# Minibinder against a winged helix-turn-helix regulator from Nitrososphaerota

## The target and its site

The target is a winged helix-turn-helix transcriptional regulator from Nitrososphaerota, and the sequence used here may be one domain of it. Proteins with this fold commonly bind DNA. Every structure and every outcome on this page is computed, and nothing has been measured.

Target sequence: MQRKNIVLEIVQKNPGIRFNEIMKLSNIKNGTLSHYVRKLEEESSIELERSPRVTRLYPAGIGQNEAKICKFLTIDSQRKIMMFLLDKDVATSVEIRNFIRKSPSVVSVNLSQLFRERIINKQYDIPSNKYSLRNPEEVRGIIKEHYPNLLDKMVENTLEMLQF

The site is mostly helical. One part, from Lys80 to Phe99, offers Met83, Phe84, Leu86 and Phe99, with the acidic Asp87 among them. A long stretch from Arg140 to Met161 adds Ile143, Tyr147, Leu151, Met154, Val155 and Leu159, with basic Arg140 and Lys144 at one end. Loop residues Arg101, Leu162 and Phe164 complete it. The surface is therefore largely hydrophobic, with charged groups around it.

The binder is a 92-residue minibinder that meets this site with its helices 1 and 3.

Starting sequence: EDKEEAKRLLLESARELADFLRRFHEDVEERRNRSSEELRRRAARFAESLVRRFSSRMESLDPELRDEALEALAQQVEFFFVMVNIIISLFQ

Predicted starting complex, target first:
Amino acid sequence: MQRKNIVLEIVQKNPGIRFNEIMKLSNIKNGTLSHYVRKLEEESSIELERSPRVTRLYPAGIGQNEAKICKFLTIDSQRKIMMFLLDKDVATSVEIRNFIRKSPSVVSVNLSQLFRERIINKQYDIPSNKYSLRNPEEVRGIIKEHYPNLLDKMVENTLEMLQF
Amino acid sequence: EDKEEAKRLLLESARELADFLRRFHEDVEERRNRSSEELRRRAARFAESLVRRFSSRMESLDPELRDEALEALAQQVEFFFVMVNIIISLFQ
Repeated sequence: MQRKNIVLEIVQKNPGIRFNEIMKLSNIKNGTLSHYVRKLEEESSIELERSPRVTRLYPAGIGQNEAKICKFLTIDSQRKIMMFLLDKDVATSVEIRNFIRKSPSVVSVNLSQLFRERIINKQYDIPSNKYSLRNPEEVRGIIKEHYPNLLDKMVENTLEMLQF
Repeated sequence: EDKEEAKRLLLESARELADFLRRFHEDVEERRNRSSEELRRRAARFAESLVRRFSSRMESLDPELRDEALEALAQQVEFFFVMVNIIISLFQ
């Protein structure tokens, strides 16, 4: 089995995966992985999202909105917010903060980001604004497609939930 | 020592919850005609058993640490039920 095909399979199963995460899963060293990623990009099998600190990889042909949802599902606090809203349909910032156990400022930043990226709707209300997923069926479909990988993330993130 | 024990217990409970969710997903997908209420009761019985077992094992911990570990366990269970509800909604 070619190592290039192993890398492609990892990206197909984990849209939005970071380069360093692929190194961990594959045990392929940085230089060699860079080679395969370049080859996969050149042959249009994957697409890259490059930022100053992080490169994320997606299967070719992924829709822009699906890619954003996949990316946010890889980020612990954002994933928890999206899953909570999927479960509750509508929630206040207080309810979200109590669920993810983060400070009001962290929750506000996360909600603002999801809103700017058109993942959630915001309804102004008293005493607290209400939030919902803009397209819950799309999020549900993506979670269904990637469910086994989300369970692995759940186990990893539980260790981070230990606040000692 | 107690701190390492608490971490070990919480990792173990998280793995039990994840293992249940994998089996639960498989069962819900295979047996499409079960009621949502029956499925939630099954999950609730598992969570109750898990909380009882791990709370008992945490009794030997220093009281302040025990309270923190129990809080973390409760958070695991809250997240577990969010996952249970999502699974049911995906396949019902």

In the starting model, the binder's helix 1 runs along the target's later helical stretch, from Phe164 and Leu162 near Lys3 and Lys7 to Tyr147 near His25. Helix 3 places Phe79, Val82 and Ile86 against the target's Met83 region, and Leu90 beside Arg140 and Lys144. The binder's Glu71 and Glu78 both form salt bridges with the target's Arg101. Both chains have a Met83, so the owner is always stated below.

## Around the end of helix 3

Trial 1 combines K3G, near the start of helix 1, with L90Q, near the end of helix 3. The pair is neither favored nor disfavored by the calculation, and the parent sequence stays as it is. Lys3 lies against the target's Phe164, and Gly3 keeps only a slight contact there. At position 90, both leucine and glutamine rest against the target's Arg140 and Lys144. The flexible, polar glutamine can probably sit beside these basic residues about as well as leucine does, which would fit the level result.

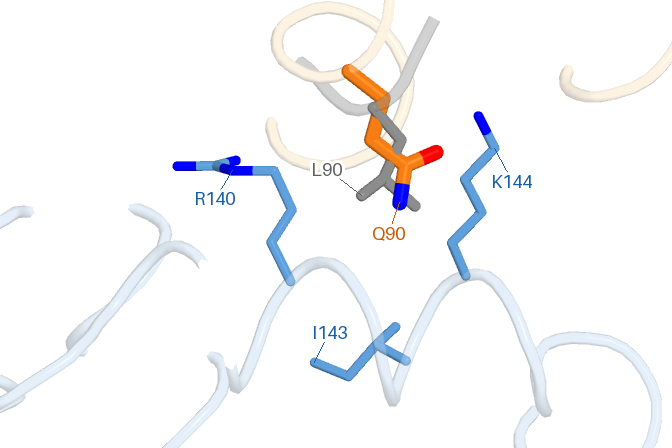
Close-up of L90Q, with the old side chain in gray, the new one in orange and the target's Arg140, Ile143 and Lys144 in blue. Only one of the repeated predictions is pictured each time, with dashes for its possible hydrogen bonds; the text counts only contacts that most of the models share.

Trial 2 makes two substitutions in helix 3, I86V and S89V. Together they are strongly disfavored by the calculation, so neither is kept. In the parent sequence, Ile86 sits against the target's Met83 and Leu86, while Ser89 is only marginally in contact with Arg140. The new model gives no dependable placement of the binder, so there are no new contacts to compare. Valine is smaller than isoleucine at 86 and less polar than serine at 89. Either change could matter, and the trial doesn't separate them.

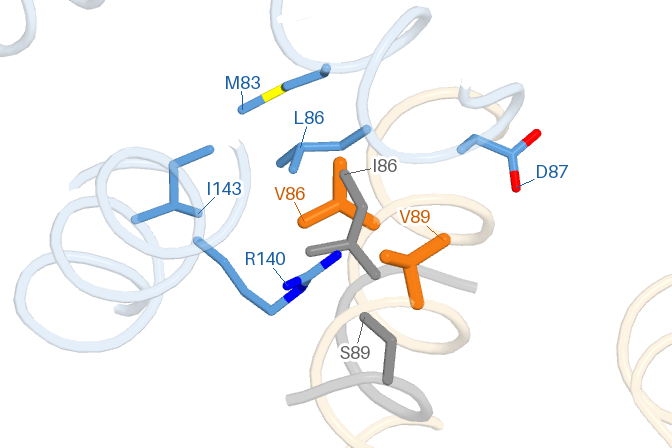
Close-up of I86V and S89V, with the target's Met83, Leu86, Asp87, Arg140 and Ile143.

Trial 3 brings together L21M in helix 1 and I87F in helix 3. The calculation favors the pair, and both substitutions enter the parent sequence. Leu21 touches the target's Leu151 and Met154, whereas Met21 keeps only Leu151. Position 87 lies against the target's Tyr147 with either side chain. The listed contacts do not grow, so they don't explain the gain, and neither substitution can be credited alone.

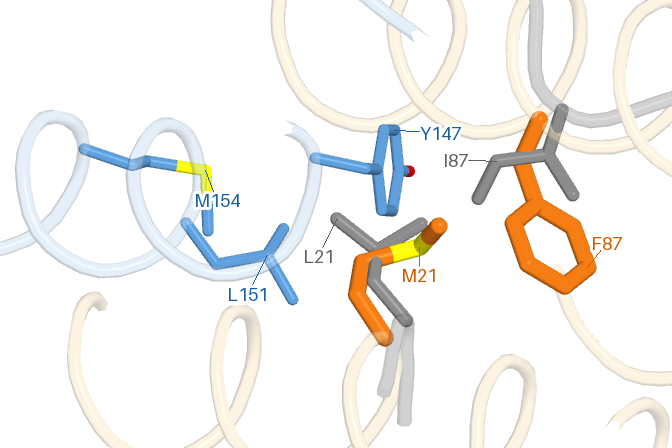
Close-up of L21M and I87F, with the target's Tyr147, Leu151 and Met154.

Trial 4 is a single substitution in helix 3, V82D. It is strongly disfavored by the calculation and is dropped. Val82 nestles among the target's Met83, Phe84, Asp87 and Phe99. With aspartate, the model no longer settles on a reliable placement. The likely reason is charge: Asp82 would put a negative group among hydrophobic side chains and close to the target's own negative Asp87.

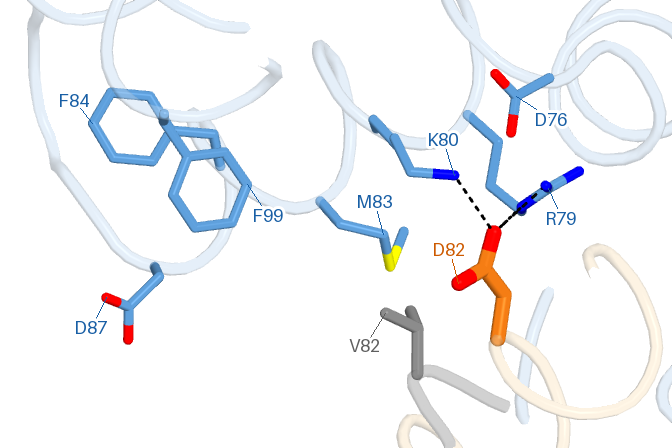
Close-up of V82D, with the target's Asp76, Arg79, Lys80, Met83, Phe84, Asp87 and Phe99.

Trial 5 returns to position 90 with L90F alone. This substitution is favored by the calculation and joins the parent sequence. Leu90 touches the target's Arg140 and Lys144, and its backbone hydrogen-bonds to Lys144. Phe90 keeps both side-chain contacts and adds Ile143 and Tyr147, although that backbone bond is no longer seen. Two contacts elsewhere also go: the binder's Met83 with the target's Met83, and Phe91 with Lys144. The larger aromatic ring probably gains more by covering extra hydrophobic surface than these losses cost.

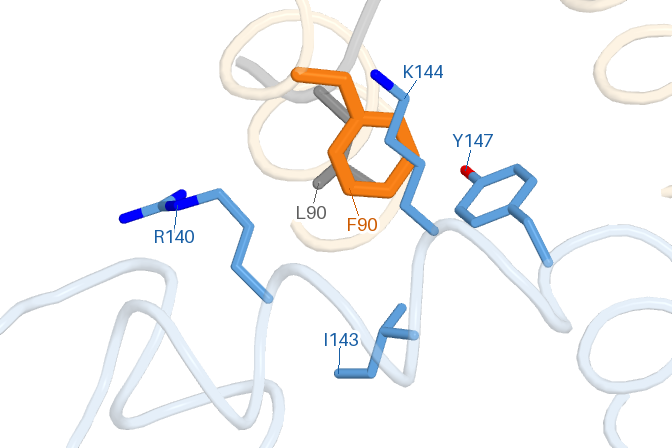
Close-up of L90F, with the target's Arg140, Ile143, Lys144 and Tyr147.

Trial 6 joins Q76H and F90D, both in helix 3. The combination is strongly disfavored by the calculation, and the parent sequence keeps Gln76 and Phe90. Gln76 is only just in reach of the target's Thr158, while His76 rests against it and hydrogen-bonds to it. Asp90 forms a salt bridge with Lys144 but gives up the broad contact that Phe90 makes with Arg140, Ile143, Lys144 and Tyr147. The binder's Met83 regains the target's Met83. It seems that one salt bridge does not repay the lost hydrophobic contact, though the two substitutions are not tested apart.

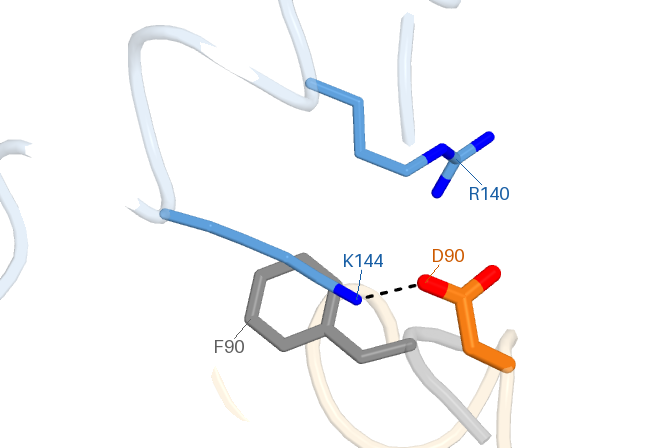
Close-up of F90D, with the old binder laid onto the new pose and the target's Arg140 and Lys144 drawn.

## The middle of helix 3 and the residues of helix 1

Trial 7 changes two arginines of helix 1 to lysine, R15K and R22K. The calculation sees no real difference, and the arginines stay. Position 15 makes only a glancing contact with the target's Val155 in both versions. Position 22 keeps its salt bridge with the target's Asp152, and Lys22 also touches Leu151. Since lysine carries the same positive charge as arginine, an unchanged result is reasonable.

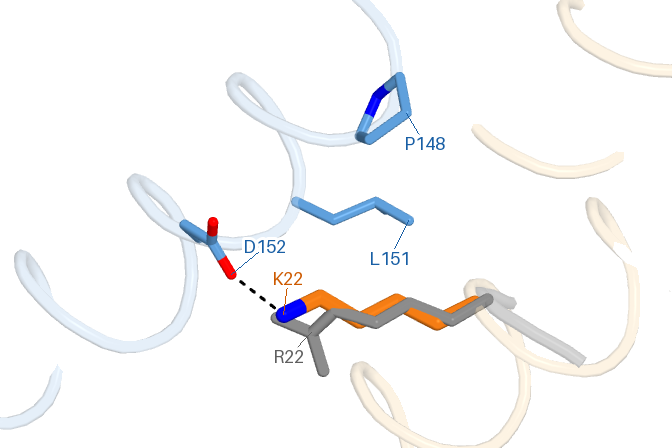
Close-up of R22K, with the target's Pro148, Leu151 and Asp152.

Trial 8 pairs F79M with F90H in helix 3. This pair is disfavored by the calculation, and the parent sequence is unchanged. Met79 touches the same four target residues as Phe79: Lys80, Met83, Phe99 and Met154. His90, by contrast, keeps only Arg140. Helix 1 loses the contact of Leu10 with Phe164, but Ala14 gains Val155, the backbone of Met21 hydrogen-bonds to Tyr147, and Glu29 forms a salt bridge with Lys144. The smaller, more polar ring at 90 is the likelier cause, but the trial does not isolate it.

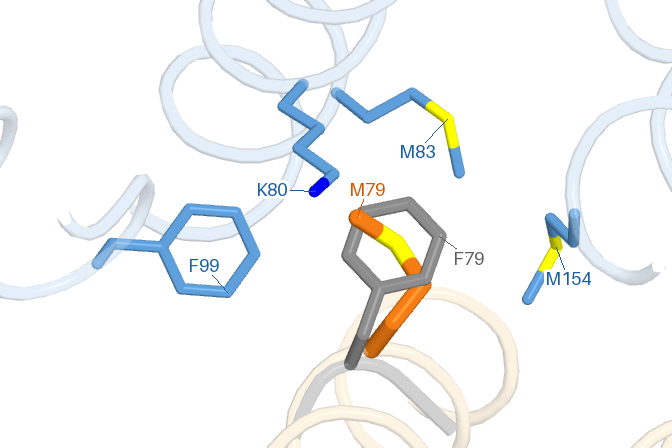
Close-up of F79M, with the target's Lys80, Met83, Phe99 and Met154.

Trial 9 tests F79H together with N85Q, again in helix 3. The two are strongly disfavored by the calculation and are not carried forward. His79 still touches the target's Lys80 and Phe99 but loses Met83 and Met154. Asn85 both hydrogen-bonds to and lies against the target's Asp87, and Gln85 retains only the second of these contacts. In helix 1, Leu11 also loses Leu159. The missing hydrogen bond to Asp87 is one plausible cause and the reduced contact at 79 is another, with nothing here to choose between them.

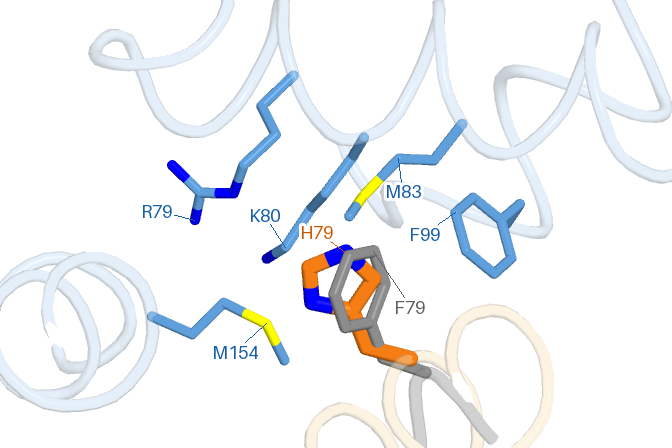
Close-up of F79H, with the target's Arg79, Lys80, Met83, Phe99 and Met154.

Trial 10 puts A69V and F90Y into helix 3. As a pair they are strongly disfavored by the calculation, so Ala69 and Phe90 remain. Val69 gains a firmer contact with the target's Phe164, which Ala69 only grazes. Tyr90 stays against Arg140 and Lys144 and adds a hydrogen bond to Lys144, but it loses Ile143 and Tyr147. Nearby, Ser89 loses its hydrogen bond to Arg140. Tyrosine's polar hydroxyl may suit the hydrophobic part of this spot poorly, although the valine at 69 could also contribute.

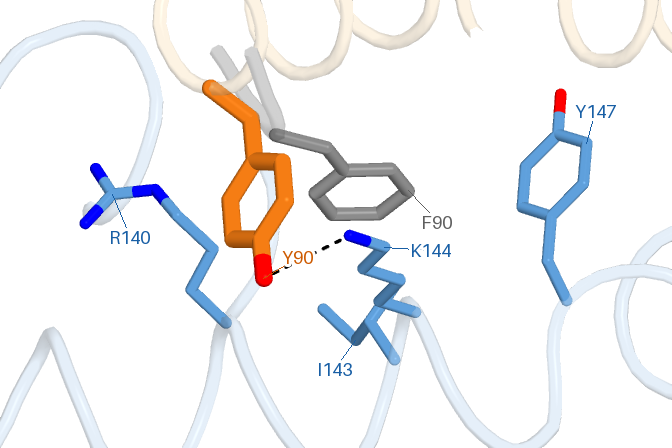
Close-up of F90Y, with the target's Arg140, Ile143, Lys144 and Tyr147.

Trial 11 sets L11M in helix 1 beside F79Q in helix 3. The calculation rates the result level with the parent sequence, which is kept. Leu11 touches the target's Leu159, and Met11 reaches Val155 and Thr158 as well. Gln79 keeps Lys80 and Phe99 but loses Met83 and Met154, the same contacts left to His79 in trial 9. The binder's Met83 gains the target's Met83. The added contacts may offset those lost at 79, and the comparison with trial 9 suggests that reduced contact at 79 is not enough by itself to explain that trial's result.

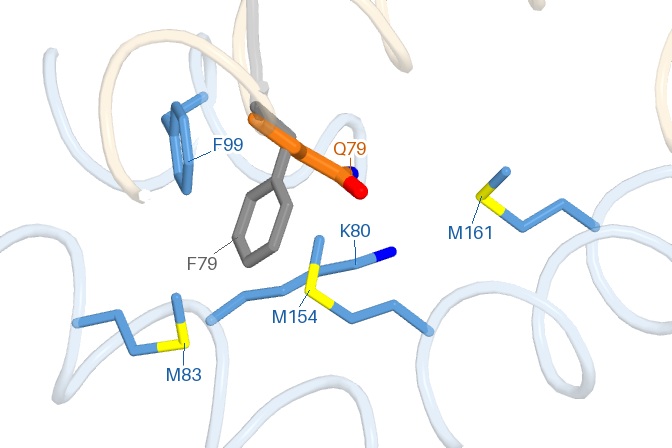
Close-up of F79Q, with the target's Lys80, Met83, Phe99, Met154 and Met161.

Trial 12 combines A6E in helix 1 with A69L in helix 3. Neither favor nor disfavor comes from the calculation, and both alanines stay. Ala6 lies against the target's Phe164, but Glu6 only skims Leu162. Leu69 finds no lasting contact with the target. Lys7, Leu10 and Leu65 of the binder all lose Phe164 too. Because the outcome holds level despite this, contacts with Phe164, the last residue of the target sequence, probably add little to the predicted binding.

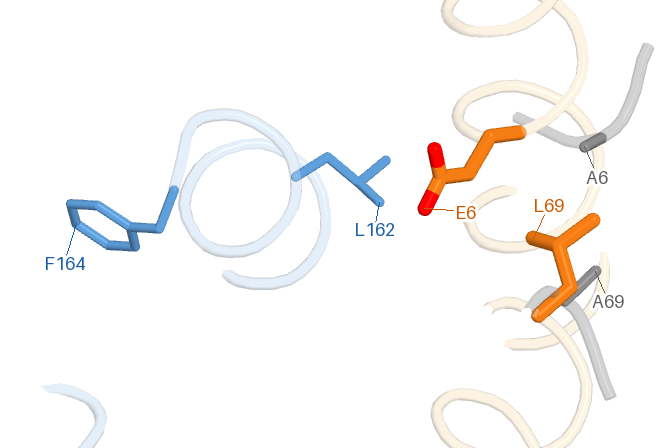
Close-up of A6E and A69L, with the target's Leu162 and Phe164.

## Helix 1 and the neighbourhood of Arg101

Trial 13 changes two binder residues near the target's Tyr147: H25L in helix 1 and F87G in helix 3. The calculation favors the pair, and both enter the parent sequence. His25 has only a faint contact with Tyr147, while Leu25 rests firmly against it. Gly87 gives up most of the contact that Phe87 makes there. Elsewhere, Ala14 gains Val155, Gln76 gains a hydrogen bond to Thr158, and the binder's Met83 exchanges Met154 for the target's Met83. Leu10 loses Phe164. Hydrophobic Leu25 probably suits the aromatic Tyr147 better than histidine does, but the share of each substitution is unknown.

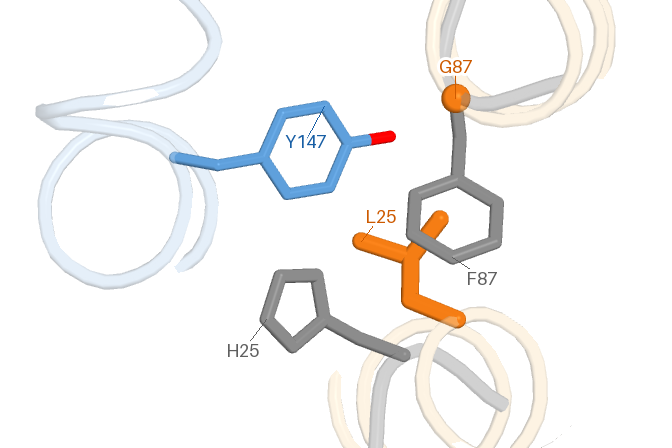
Close-up of H25L and F87G, with the target's Tyr147.

Trial 14 is the single substitution K7R in helix 1. The calculation is indifferent to it, and Lys7 is retained. Lys7 lies along the target's Leu162, and Arg7 touches both Leu162 and Phe164. The positive charge is preserved, and the extra contact with Phe164 brings no visible benefit, in line with trial 12.

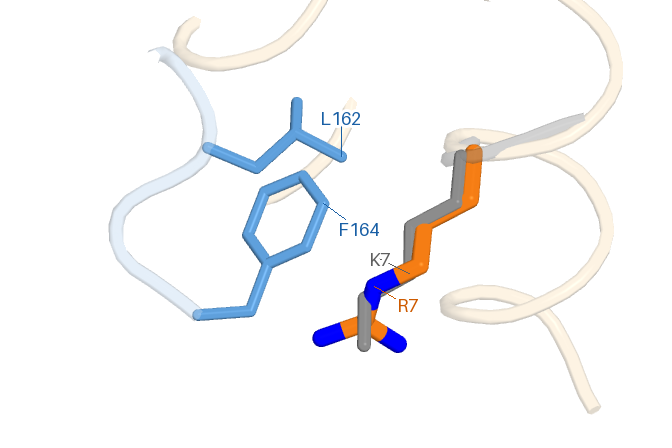
Close-up of K7R, with the target's Leu162 and Phe164.

Trial 15 makes D27E and E30Q, both towards the end of helix 1. The outcome is neutral in the calculation, and the parent sequence stands. Neither position has a lasting contact with the target before or after the change. With nothing at the interface altered, a level result is what one would expect.

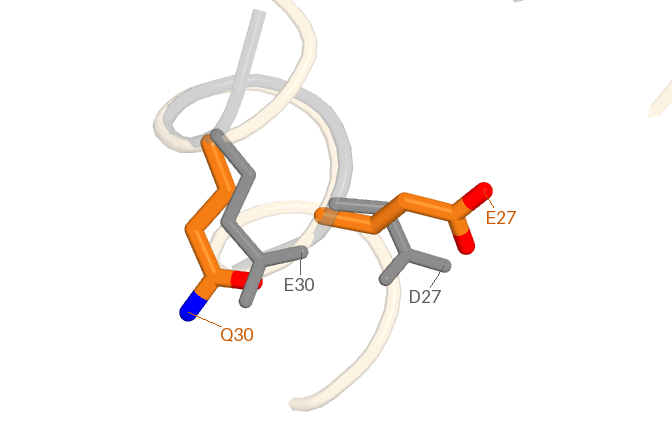
Close-up of D27E and E30Q, with no target residue close enough to be drawn.

Trial 16 shortens an acidic side chain of helix 3 with E78D. The calculation neither favors nor disfavors the substitution, so Glu78 stays. Both acids form a salt bridge with the target's Arg101, and Asp78 also touches Phe99. Phe91 loses its contact with Lys144. The negative charge opposite Arg101 is probably what matters here, and both side chains supply it.

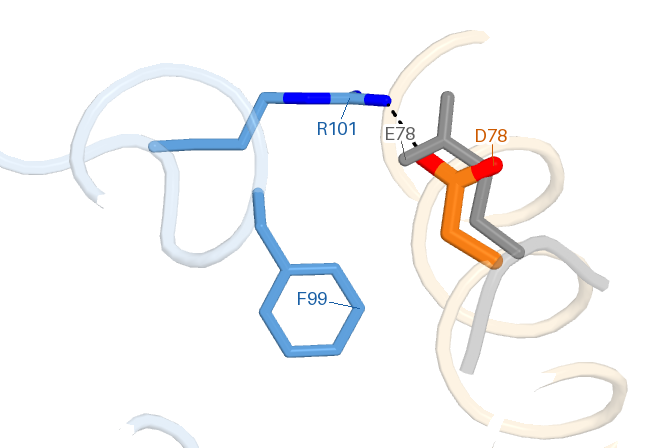
Close-up of E78D, with the target's Phe99 and Arg101.

Trial 17 applies K7R and E78D together. Again the calculation finds no meaningful change, and neither is adopted. Arg7 touches Leu162, as Lys7 does, this time without Phe164. Asp78 again keeps the salt bridge with Arg101 and touches Phe99, while Phe91 again loses Lys144. Each substitution conserves charge, which fits the lack of effect both singly and together.

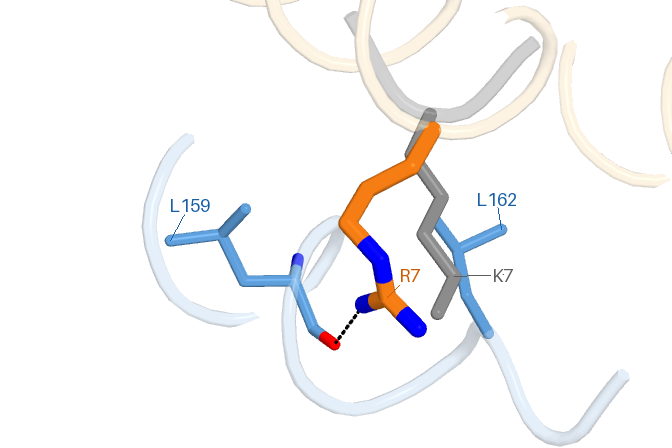
Close-up of K7R in the presence of E78D, with the target's Leu159 and Leu162.

## The final design

The best design overall is the parent sequence set by trial 13. It differs from the start by L21M, H25L, I87G and L90F, and it is strongly favored by the calculation over the starting design. Whether it binds in reality is unknown.

Final sequence: EDKEEAKRLLLESARELADFMRRFLEDVEERRNRSSEELRRRAARFAESLVRRFSSRMESLDPELRDEALEALAQQVEFFFVMVNIGISFFQ

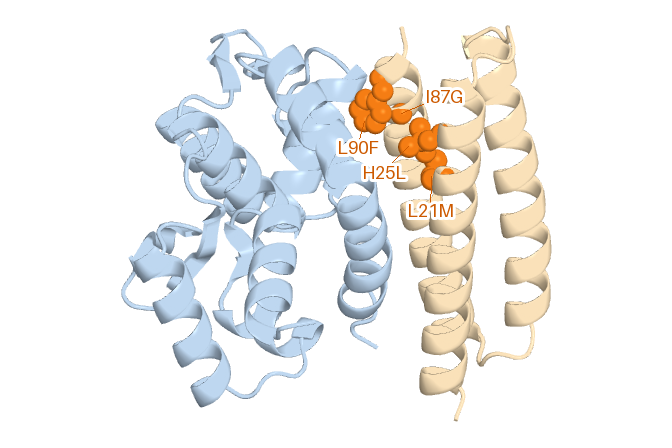
The whole final complex, with the target in pale blue, the binder in pale orange and the side chains that differ from the start as orange spheres.

## What this target wants from a binder

The predictions favor a hydrophobic core on helix 3 of the binder, with matching charges around it. Position 90 is the clearest case. It sits by the target's Arg140, Ile143, Lys144 and Tyr147, and phenylalanine is favored there over leucine in a trial of its own. Aspartate, histidine and tyrosine all appear in disfavored pairs, so polar replacements for Phe90 are best avoided, with the caution that none was tested alone.

Position 82 needs a compact hydrophobic side chain such as valine against Met83, Phe84 and Phe99, and a negative charge there is to be avoided. Ile86 and Ser89 are best kept together, since changing both to valine is strongly disfavored. Asn85, which hydrogen-bonds to Asp87, is also worth keeping, though its change was tested only alongside F79H. Position 79 is less clear: phenylalanine makes the widest contact, yet glutamine is tolerated when methionine is at 11.

On helix 1, leucine at 25 suits Tyr147, at least with glycine at 87. Methionine at 21 is supported only as part of a favored pair. Charge matters more than exact shape at several places: an acid at 78 for Arg101, and a base at 22 for Asp152. Lysine and arginine are equally acceptable at 7.

Extra contact with Phe164 appears to earn little, and positions 27 and 30, which lie away from the target, tolerate the mild changes tried. The predictions therefore favor spending effort on the hydrophobic surface around Met83 and Tyr147, and keeping the charges that already have partners.